User: Which surface of the transcriptional repressor MprA, from Bacillota, does this 89-residue minibinder cover?

Target: MKPTINDQIAMYCNLLNEWYVAYAAYAKSMGLSNTALDILTTIYENPNCTQEDIAESCFLPKQTVNAVVTSFLKDGWVQLEELPSDRRNKTVNLTAEGLAKAREIMDKVHSCEITAMSQLTEDERDTLLKLTKTYIHKCSQAMAENIE

Starting binder: MFKALIEELEAALGEPFRRRADRVLREHGFDDVEGGELTRDVMAVIRLAFLEYVEENAERYLKDPELSRQVFRAFLKLQAIPEEFRRQR

Co-folded model of the target and the binder:
């Protein structure tokens, strides 16, 4: 029996949840919570960010960001540097060891993403992106049109 | 409403989410909200509790498509709130 539209929506949501869980499980296998991976990625991609910047970007409680950054300090992955304009608001920067670790982790994650995407043909990849964009945009537009 | 959001999420995700949310909120100093407003800090804590729930309960809900739909709907609701708090113009 062919799936209904309701079935297809449920299947789509289940696949997205499965995708998220796979990333979380992989991060855990490397010794990181998904939260810690997000914070490390943010520091890697945003040189000279502050803990406040991290909390805003990741939408995490400041206490959680501080605990994770403190753990990275203990491991020797980051160092804190003062801002010239605000000596109490320090930036979080990767040490040489931290940069090497972040690259190793990100390369491993990226390698998995490349492996998965490469199993699709070029046309299949283009179609996936087009259809995903179409559905997300149509859903978002429909919801926006029903906001007061 | 802070309390209303927790009740909505508990209705969708069950008592295991509620217990976690109550614990995480308490740990961050949000013991009780009498008709209180959803602030950025409160929302960040609720979102953290939700993410922890998802990571710890994946085996259960990934086998249940309707529960997976509820998890995804909760994710969307909590995701939209960060965008709201980032509007400053």
């Amino acid at each position: 029996m062919k799936p209904t539209i309701n079935d297809q929506i449920a299947m789509y949501c289940n696949l997205l949840n499965e995708w998220y869980v796979a990333y979380a499980a992989y991060a855990k296998s490397m010794g990181l919570s998904n939260t810690a991976l997000d914070i490390l990625t943010t520091i890697y991609e945003n040189p000279n960010c502050t803990q406040e910047d991290i909390a805003e970007s990741c939408f995490l409680p400041k206490q959680t960001v501080n605990a994770v950054v403190t753990s990275f300090l203990k491991d020797g992955w980051v160092q804190l540097e003062e801002l010239p304009s605000d000596r109490r608001n320090k930036t979080v920067n990767l040490t040489a060891e931290g940069l090497a670790k972040a690259r190793e982790i990100m390369d491993k994650v990226h390698s998995c993403e490349i492996t998965a995407m490469s199993q699709l043909t070029e046309d299949e990849r283009d179609t996936l992106l087009k259809l995903t964009k179409t559905y997300i945009h149509k859903c978002s537009q429909a919801m926006a049109e029903n906001i007061e | 409403m802070f309390k209303a959001l927790i009740e909505e999420l508990e209705a969708a995700l069950g008592e295991p989410f509620r217990r976690r949310a109550d614990r995480v909120l308490r740990e961050h100093g949000f013991d009780d909200v009498e008709g209180g407003e959803l602030t950025r800090d409160v929302m960040a804590v609720i979102r953290l509790a939700f993410l922890e729930y998802v990571e710890e309960n994946a085996e259960r809900y990934l086998k249940d498509p309707e529960l997976s739909r509820q998890v995804f709907r909760a994710f969307l609701k909590l995701q939209a709130i960060p965008e709201e708090f980032r509007r400053q113009r």

Model: It covers two patches. One is a helical face running from target C13 to A24, met by binder residues including Y61, L62, S68 and F72. The other is the target's F59, L60 and P61 loop with its flanking helices. Binder A44 sits against that loop, while binder R40 and R47 hydrogen-bond to the nearby backbone. Every structure and outcome here is a computed view of the interface, not a laboratory measurement.

User: Take the best binder so far as the parent sequence each time. Tell me whether A44W/L48I/E55Y/R86H binds better or worse.

Model: Far worse, by prediction, with no reliable placement on the target. In the parent sequence, A44 and L48 of helix 3 rest on the target loop, and E55 hydrogen-bonds to target Y20. Tryptophan may crowd the loop, but the four mutations cannot be separated.

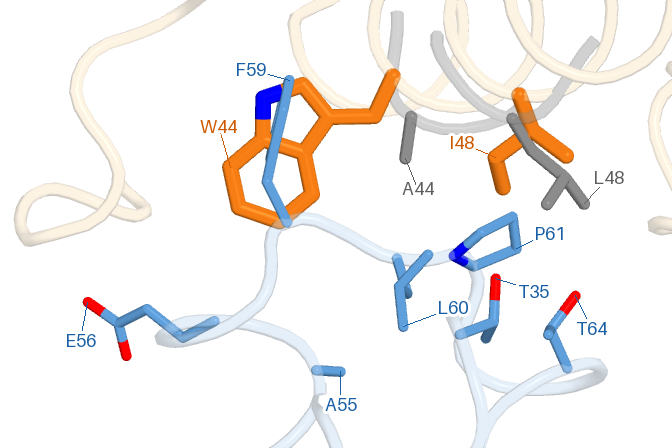
A44W and L48I laid onto the parent's pose near target F59, L60 and P61, with old side chains gray, new ones orange and target residues blue. Throughout, dashed lines are the polar contacts of just the one model drawn; the text goes by what most predictions agree on, which may be fewer bonds.

User: Would you keep the R40L/M43W/E55A/Y61V mutant or drop it?

Model: Drop it; predicted binding suffers. Binder R40 and M43 normally lie against target F59, and Y61 against target N17. Leucine and alanine cannot make the side-chain hydrogen bonds of R40 and E55, which may matter, though the mutant's position is too uncertain to tell.

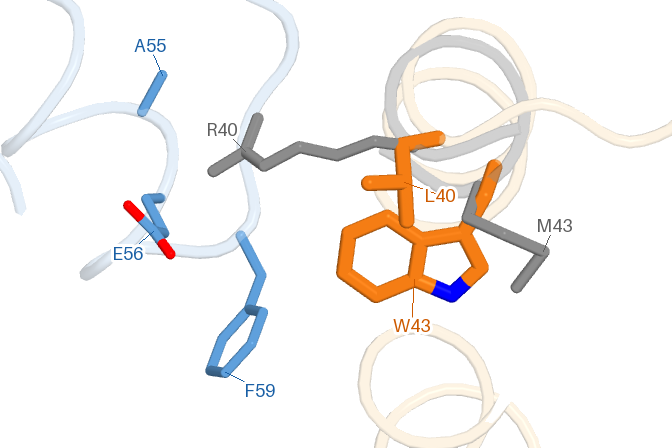
R40L and M43W beside target A55, E56 and F59.

User: Does M1G/P65L reduce binding?

Model: No, it is predicted to increase it, and this becomes the parent sequence. P65 in helix 4 only grazes target A10, whereas leucine reaches target M11 and N14. Binder F75 also settles against target Y20. Position 1 makes no lasting contact either way, so leucine's added nonpolar surface is the likelier cause.

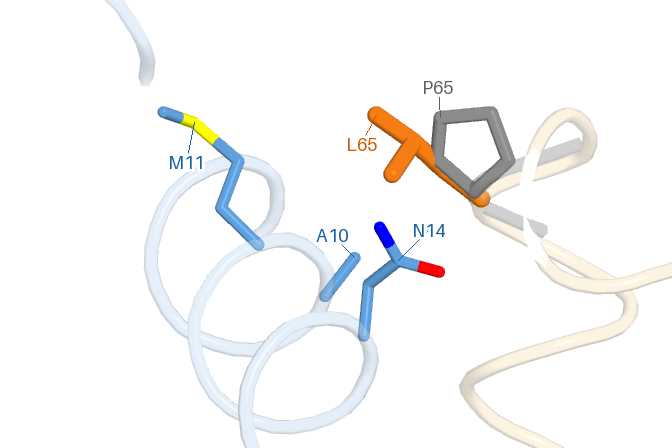
P65L beside target A10, M11 and N14.

User: Should R47M/L48K/S68G/F75K be considered a downgrade?

Model: Yes, a large predicted downgrade. Methionine still touches target F59 but loses arginine's hydrogen bonds to the backbone of target C58 and F59. Glycine gives up serine's bond to target N14, K75 scarcely reaches target Y20, and K48 puts a charge beside the target's nonpolar P61. Any of these could contribute.

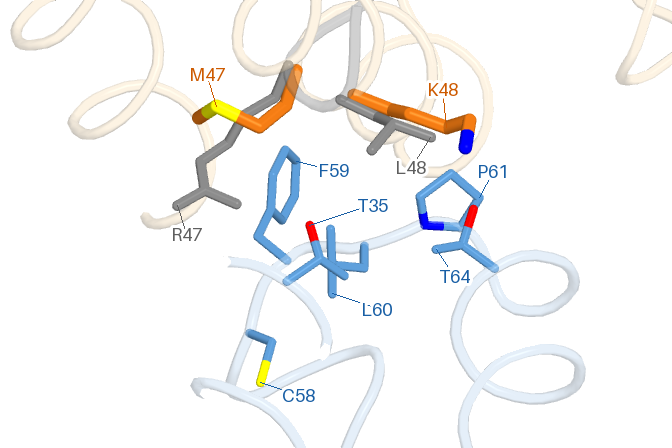
L48K and R47M around target C58, F59, L60 and P61.

User: Is V45F/L65Y better or worse than the parent sequence?

Model: Worse, as modelled. Y65 meets the same target residues as leucine. F45 keeps target P61 and adds Q63, but binder H28 loses both, suggesting that the ring displaces a neighbour already covering that spot.

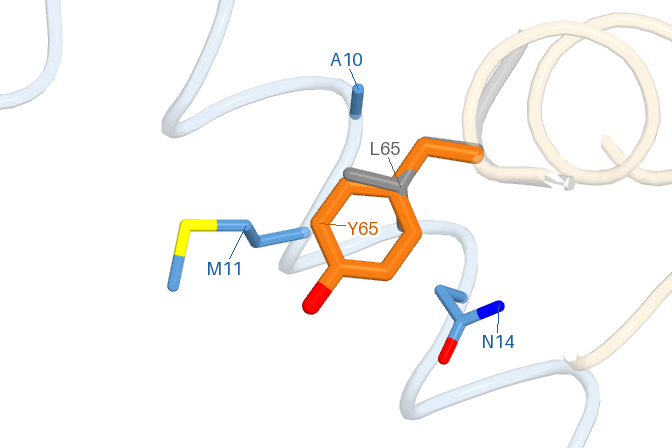
L65Y beside target A10, M11 and N14.

User: Would you keep R47E/L65I?

Model: Drop it; computed binding suffers badly, and no dependable complex emerges. Glutamate cannot donate the hydrogen bonds that R47 makes to the target backbone, and beta-branched isoleucine may suit helix 4 less well than leucine. Both explanations are inferences from the parent.

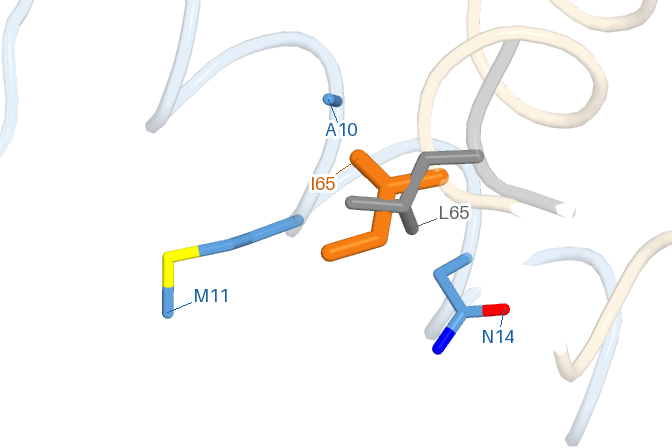
L65I near target A10, M11 and N14.

User: Does Y61N/L62S weaken binding?

Model: No, predicted binding holds, and the parent sequence stays. N61 lets go of target N17. S62 keeps its backbone hydrogen bond to target N14 but loses leucine's packing on N17, E18 and V21. New contacts, from binder R40 to the target A55 backbone and binder L51 to target Y20, may compensate.

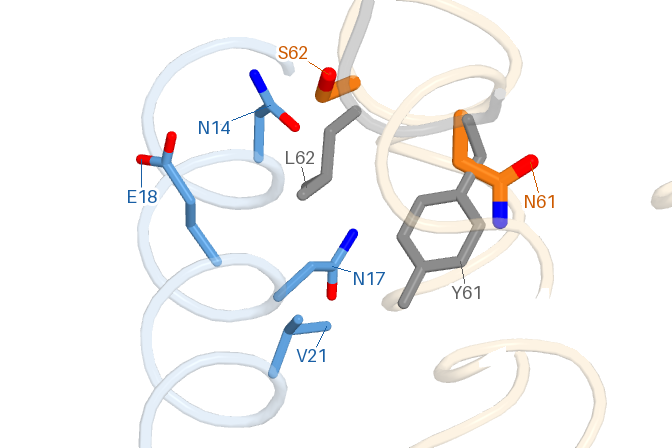
L62S and Y61N facing target N14, N17, E18 and V21.

User: Is I6L/A44K/L62A/L76I a step down?

Model: Yes, a steep one in the prediction. K44 stays on the loop and forms a salt bridge with target E56, as does binder R40. A62 loses leucine's packing, L6 remains off the interface, and I76 just brushes target M143. Since the previous mutant tolerates a small residue at 62, the contacts do not clearly explain the drop.

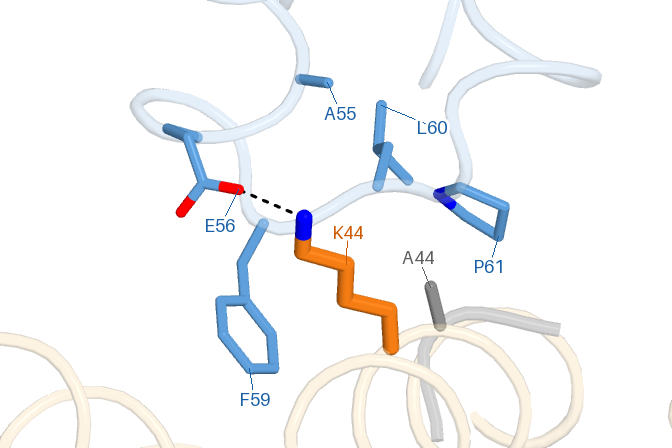
A44K beside target E56, F59, L60 and P61.

User: Tell me whether A21L/Q70K/F75R/P82A leaves binding better or worse.

Model: Better, by prediction, so all four mutations enter the parent sequence. Binder positions 21 and 70 have no stable target contact, and R75 lies on target Y20 as phenylalanine does. P82 has no steady contact in the outgoing parent, while A82 meets target F59, joined by binder F85. Removing proline may help helix 4 settle there, though that mutation is not isolated.

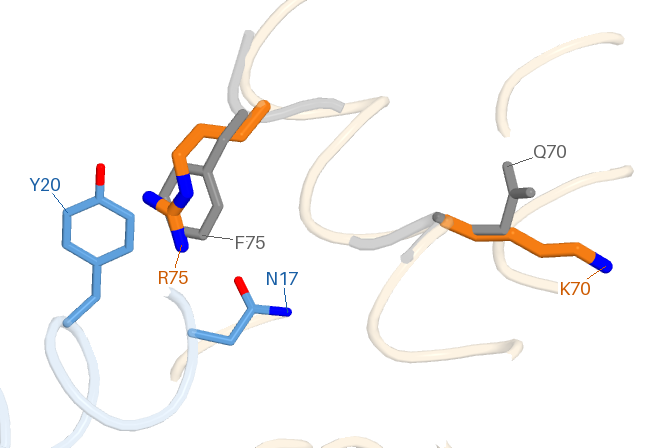
F75R and Q70K with target N17 and Y20.

User: Keep or drop L62Q/A82F?

Model: Drop it; expected binding falls sharply. Q62 only skims the target helix that leucine rests on. F82 still touches target F59, but binder R47 loses its bond to that residue's backbone, and binder R69 its bond to target N6. The bulky ring may shift the binder across both patches.

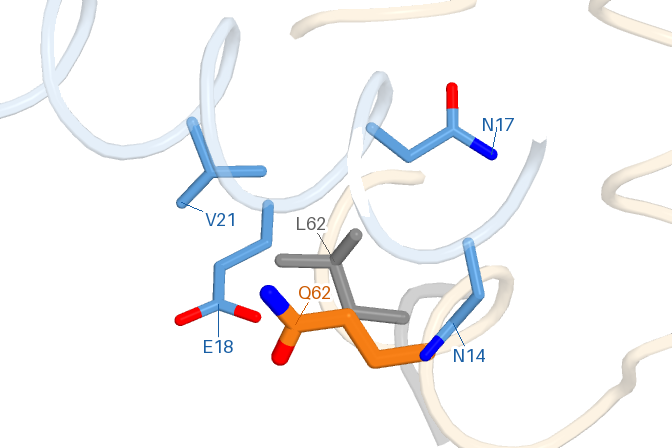
L62Q facing target N14, N17, E18 and V21.

User: Does R75K/R86A reduce binding?

Model: Yes, modelled binding falls. K75 retains the charge but hardly contacts target Y20, perhaps because it lacks the flat group that arginine and phenylalanine can lay against a ring. A86 also loses arginine's hydrogen bond to the target E56 backbone, so either mutation could be responsible.

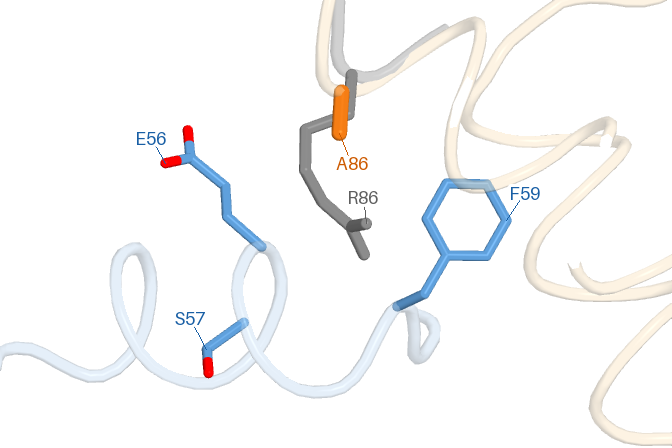
R86A near target E56, S57 and F59.

User: Would A44Y/L65F count as a downgrade?

Model: Yes, a major predicted downgrade. Y44 adds a hydrogen bond to target E56, and F65 adds contact with target M11. However, binder R40 and M43 both leave target F59, and R40 loses its bond to target A55. Tyrosine seems to win its contact at its neighbours' expense.

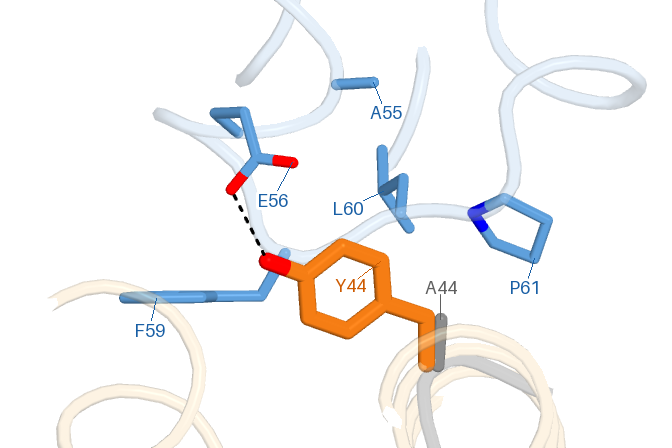
A44Y beside target A55, E56 and F59.

User: Does A44V/R47L bind better or worse than the parent sequence?

Model: Far worse, as computed. Both new side chains touch the loop, but leucine cannot hydrogen-bond to the backbone of target C58 and F59. Binder R40 also loses its bond to target A55, and V45 leaves target P61. Nonpolar contact alone appears insufficient at this loop.

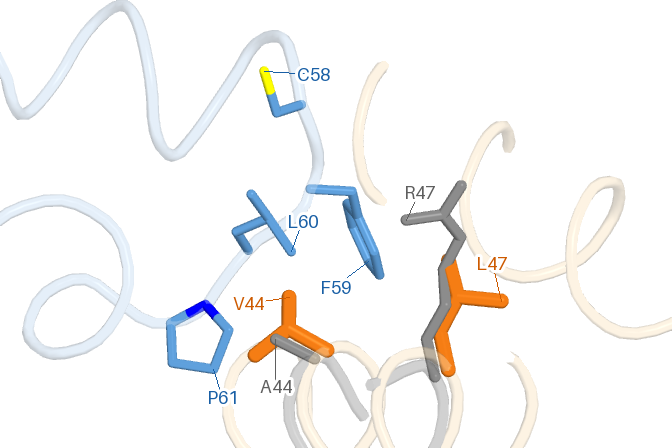
A44V and R47L around target C58, F59, L60 and P61.

User: Would you keep the R40K/E55Q mutant or drop it?

Model: Drop it; predicted binding weakens. Binder K40 stays against target F59 and forms a salt bridge with target E56, but it loses arginine's hydrogen bond to the target A55 backbone. Binder position 55, further along helix 3, only grazes the target with either side chain. The salt bridge may be a poor trade for the backbone bond, though an effect of removing the charge at 55 cannot be excluded.

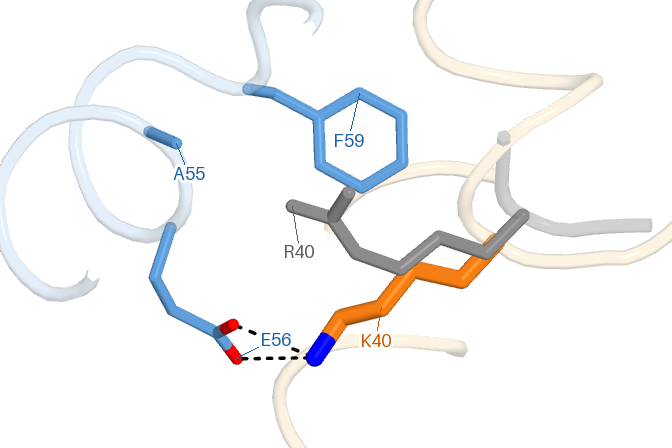
R40K beside target A55, E56 and F59.

User: Does A44D/L48W reduce binding?

Model: No, predicted binding is about level, so the parent sequence stands. W48 hydrogen-bonds to target T35 and spreads over L60, P61 and T64, and binder E52 also bonds to T35. Meanwhile binder D44, R40 and M43 all lose target F59. Gains on one side of the loop plausibly offset losses on the other.

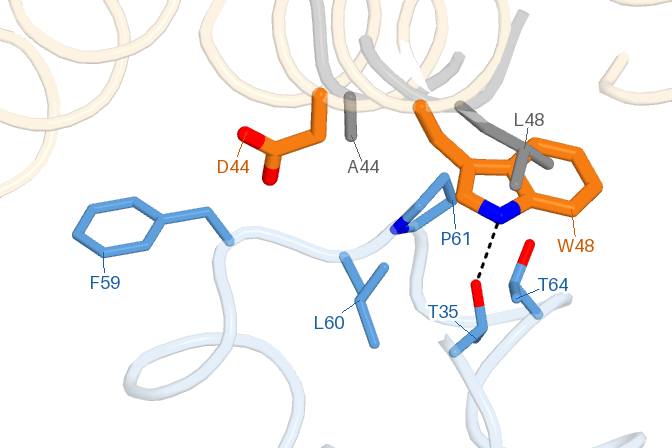
L48W and A44D with target T35, F59, L60, P61 and T64.

User: Should we regard H28N/A44L/L48W/L65I as a downgrade?

Model: Yes, a large one in the prediction. W48 makes the same new contacts, and binder R40 and M43 again leave target F59. This time N28 also gives up most of histidine's contact with target P61 and Q63, and I65 trades target N14 for A10. Together these may outweigh whatever tryptophan offers.

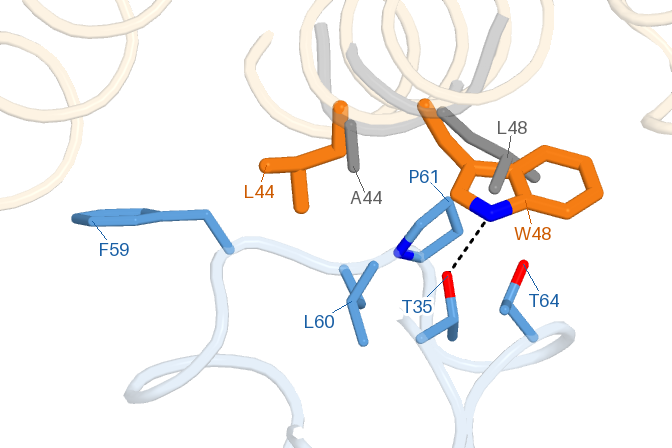
L48W and A44L with target T35, F59, L60, P61 and T64.

User: Tell me whether F72R/A82Y leaves binding better or worse.

Model: Far worse, by prediction, without a trustworthy bound arrangement. Binder F72 normally covers target C13 and L16, a nonpolar spot likely to disfavor arginine's charge. Tyrosine also adds bulk at 82, as phenylalanine does in the earlier mutant, so both mutations are suspects.

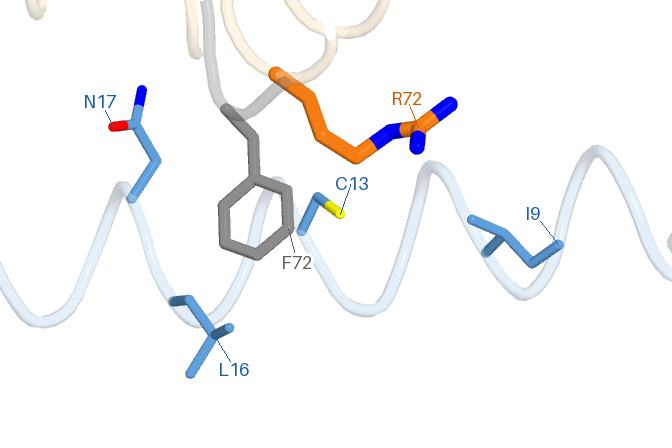
F72R near target I9, C13, L16 and N17.

User: Would you keep M43A/R86K or drop it?

Model: Keep it; modelled binding improves, and it becomes the parent sequence. A43 still touches target F59 despite its size. Where R86 hydrogen-bonds to the backbone of target E56, K86 bonds to that of S57 and lies against both. Binder R47 stops packing on target F59 but retains its hydrogen bonds. Lysine may fit this helix end more snugly, though neither mutation is tried alone.

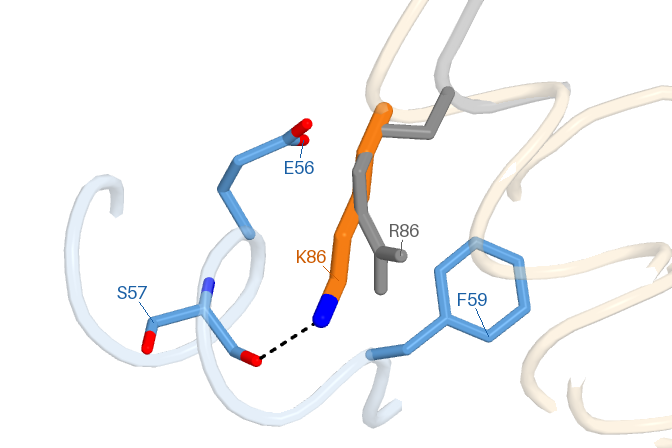
R86K beside target E56, S57 and F59.

User: Which design is best overall?

Model: The one carrying M1G/A21L/M43A/P65L/Q70K/F75R/P82A/R86K. It is predicted to bind far better than the start, with a confidently modelled interface.

Final binder: GFKALIEELEAALGEPFRRRLDRVLREHGFDDVEGGELTRDVAAVIRLAFLEYVEENAERYLKDLELSRKVFRARLKLQAIAEEFKRQR

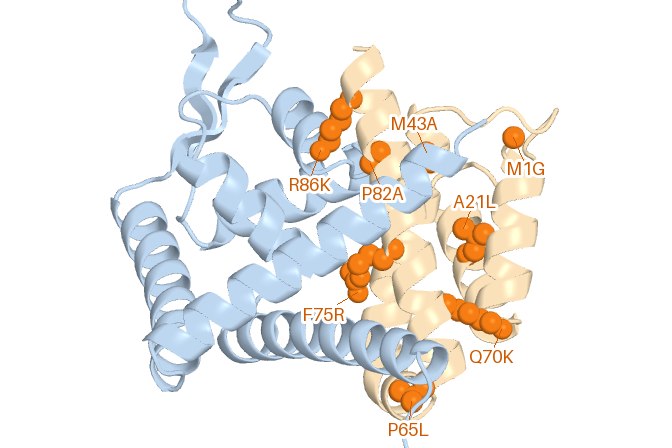
The whole final complex, with the target pale blue, the binder pale orange and side chains that differ from the start as orange spheres.

User: What does this target want from a binder?

Model: Around target F59, the predictions favor compact packing combined with hydrogen bonds to the target backbone. Binder alanines at 43, 44 and 82 sit against F59 along with F85, while R40, R47 and K86 supply the bonds. Binder H28, V45 and L48 cover target P61.

Along the target helix, they favor leucine at binder 65 and a hydrogen-bonding serine at 68 beside target N14, phenylalanine at 72 over target C13 and L16, and arginine or phenylalanine at 75 against target Y20. Binder 61 and 62 can tolerate smaller polar residues, at least as a pair.

They disfavor mutants that replace R40 or R47, put lysine at 75 or place an aromatic ring at 82. Enlarging A44 also fares badly, except for aspartate paired with W48, which only breaks even. These lessons come from combined mutations, but they suggest avoiding new contacts that push neighbouring binder residues off the target loop.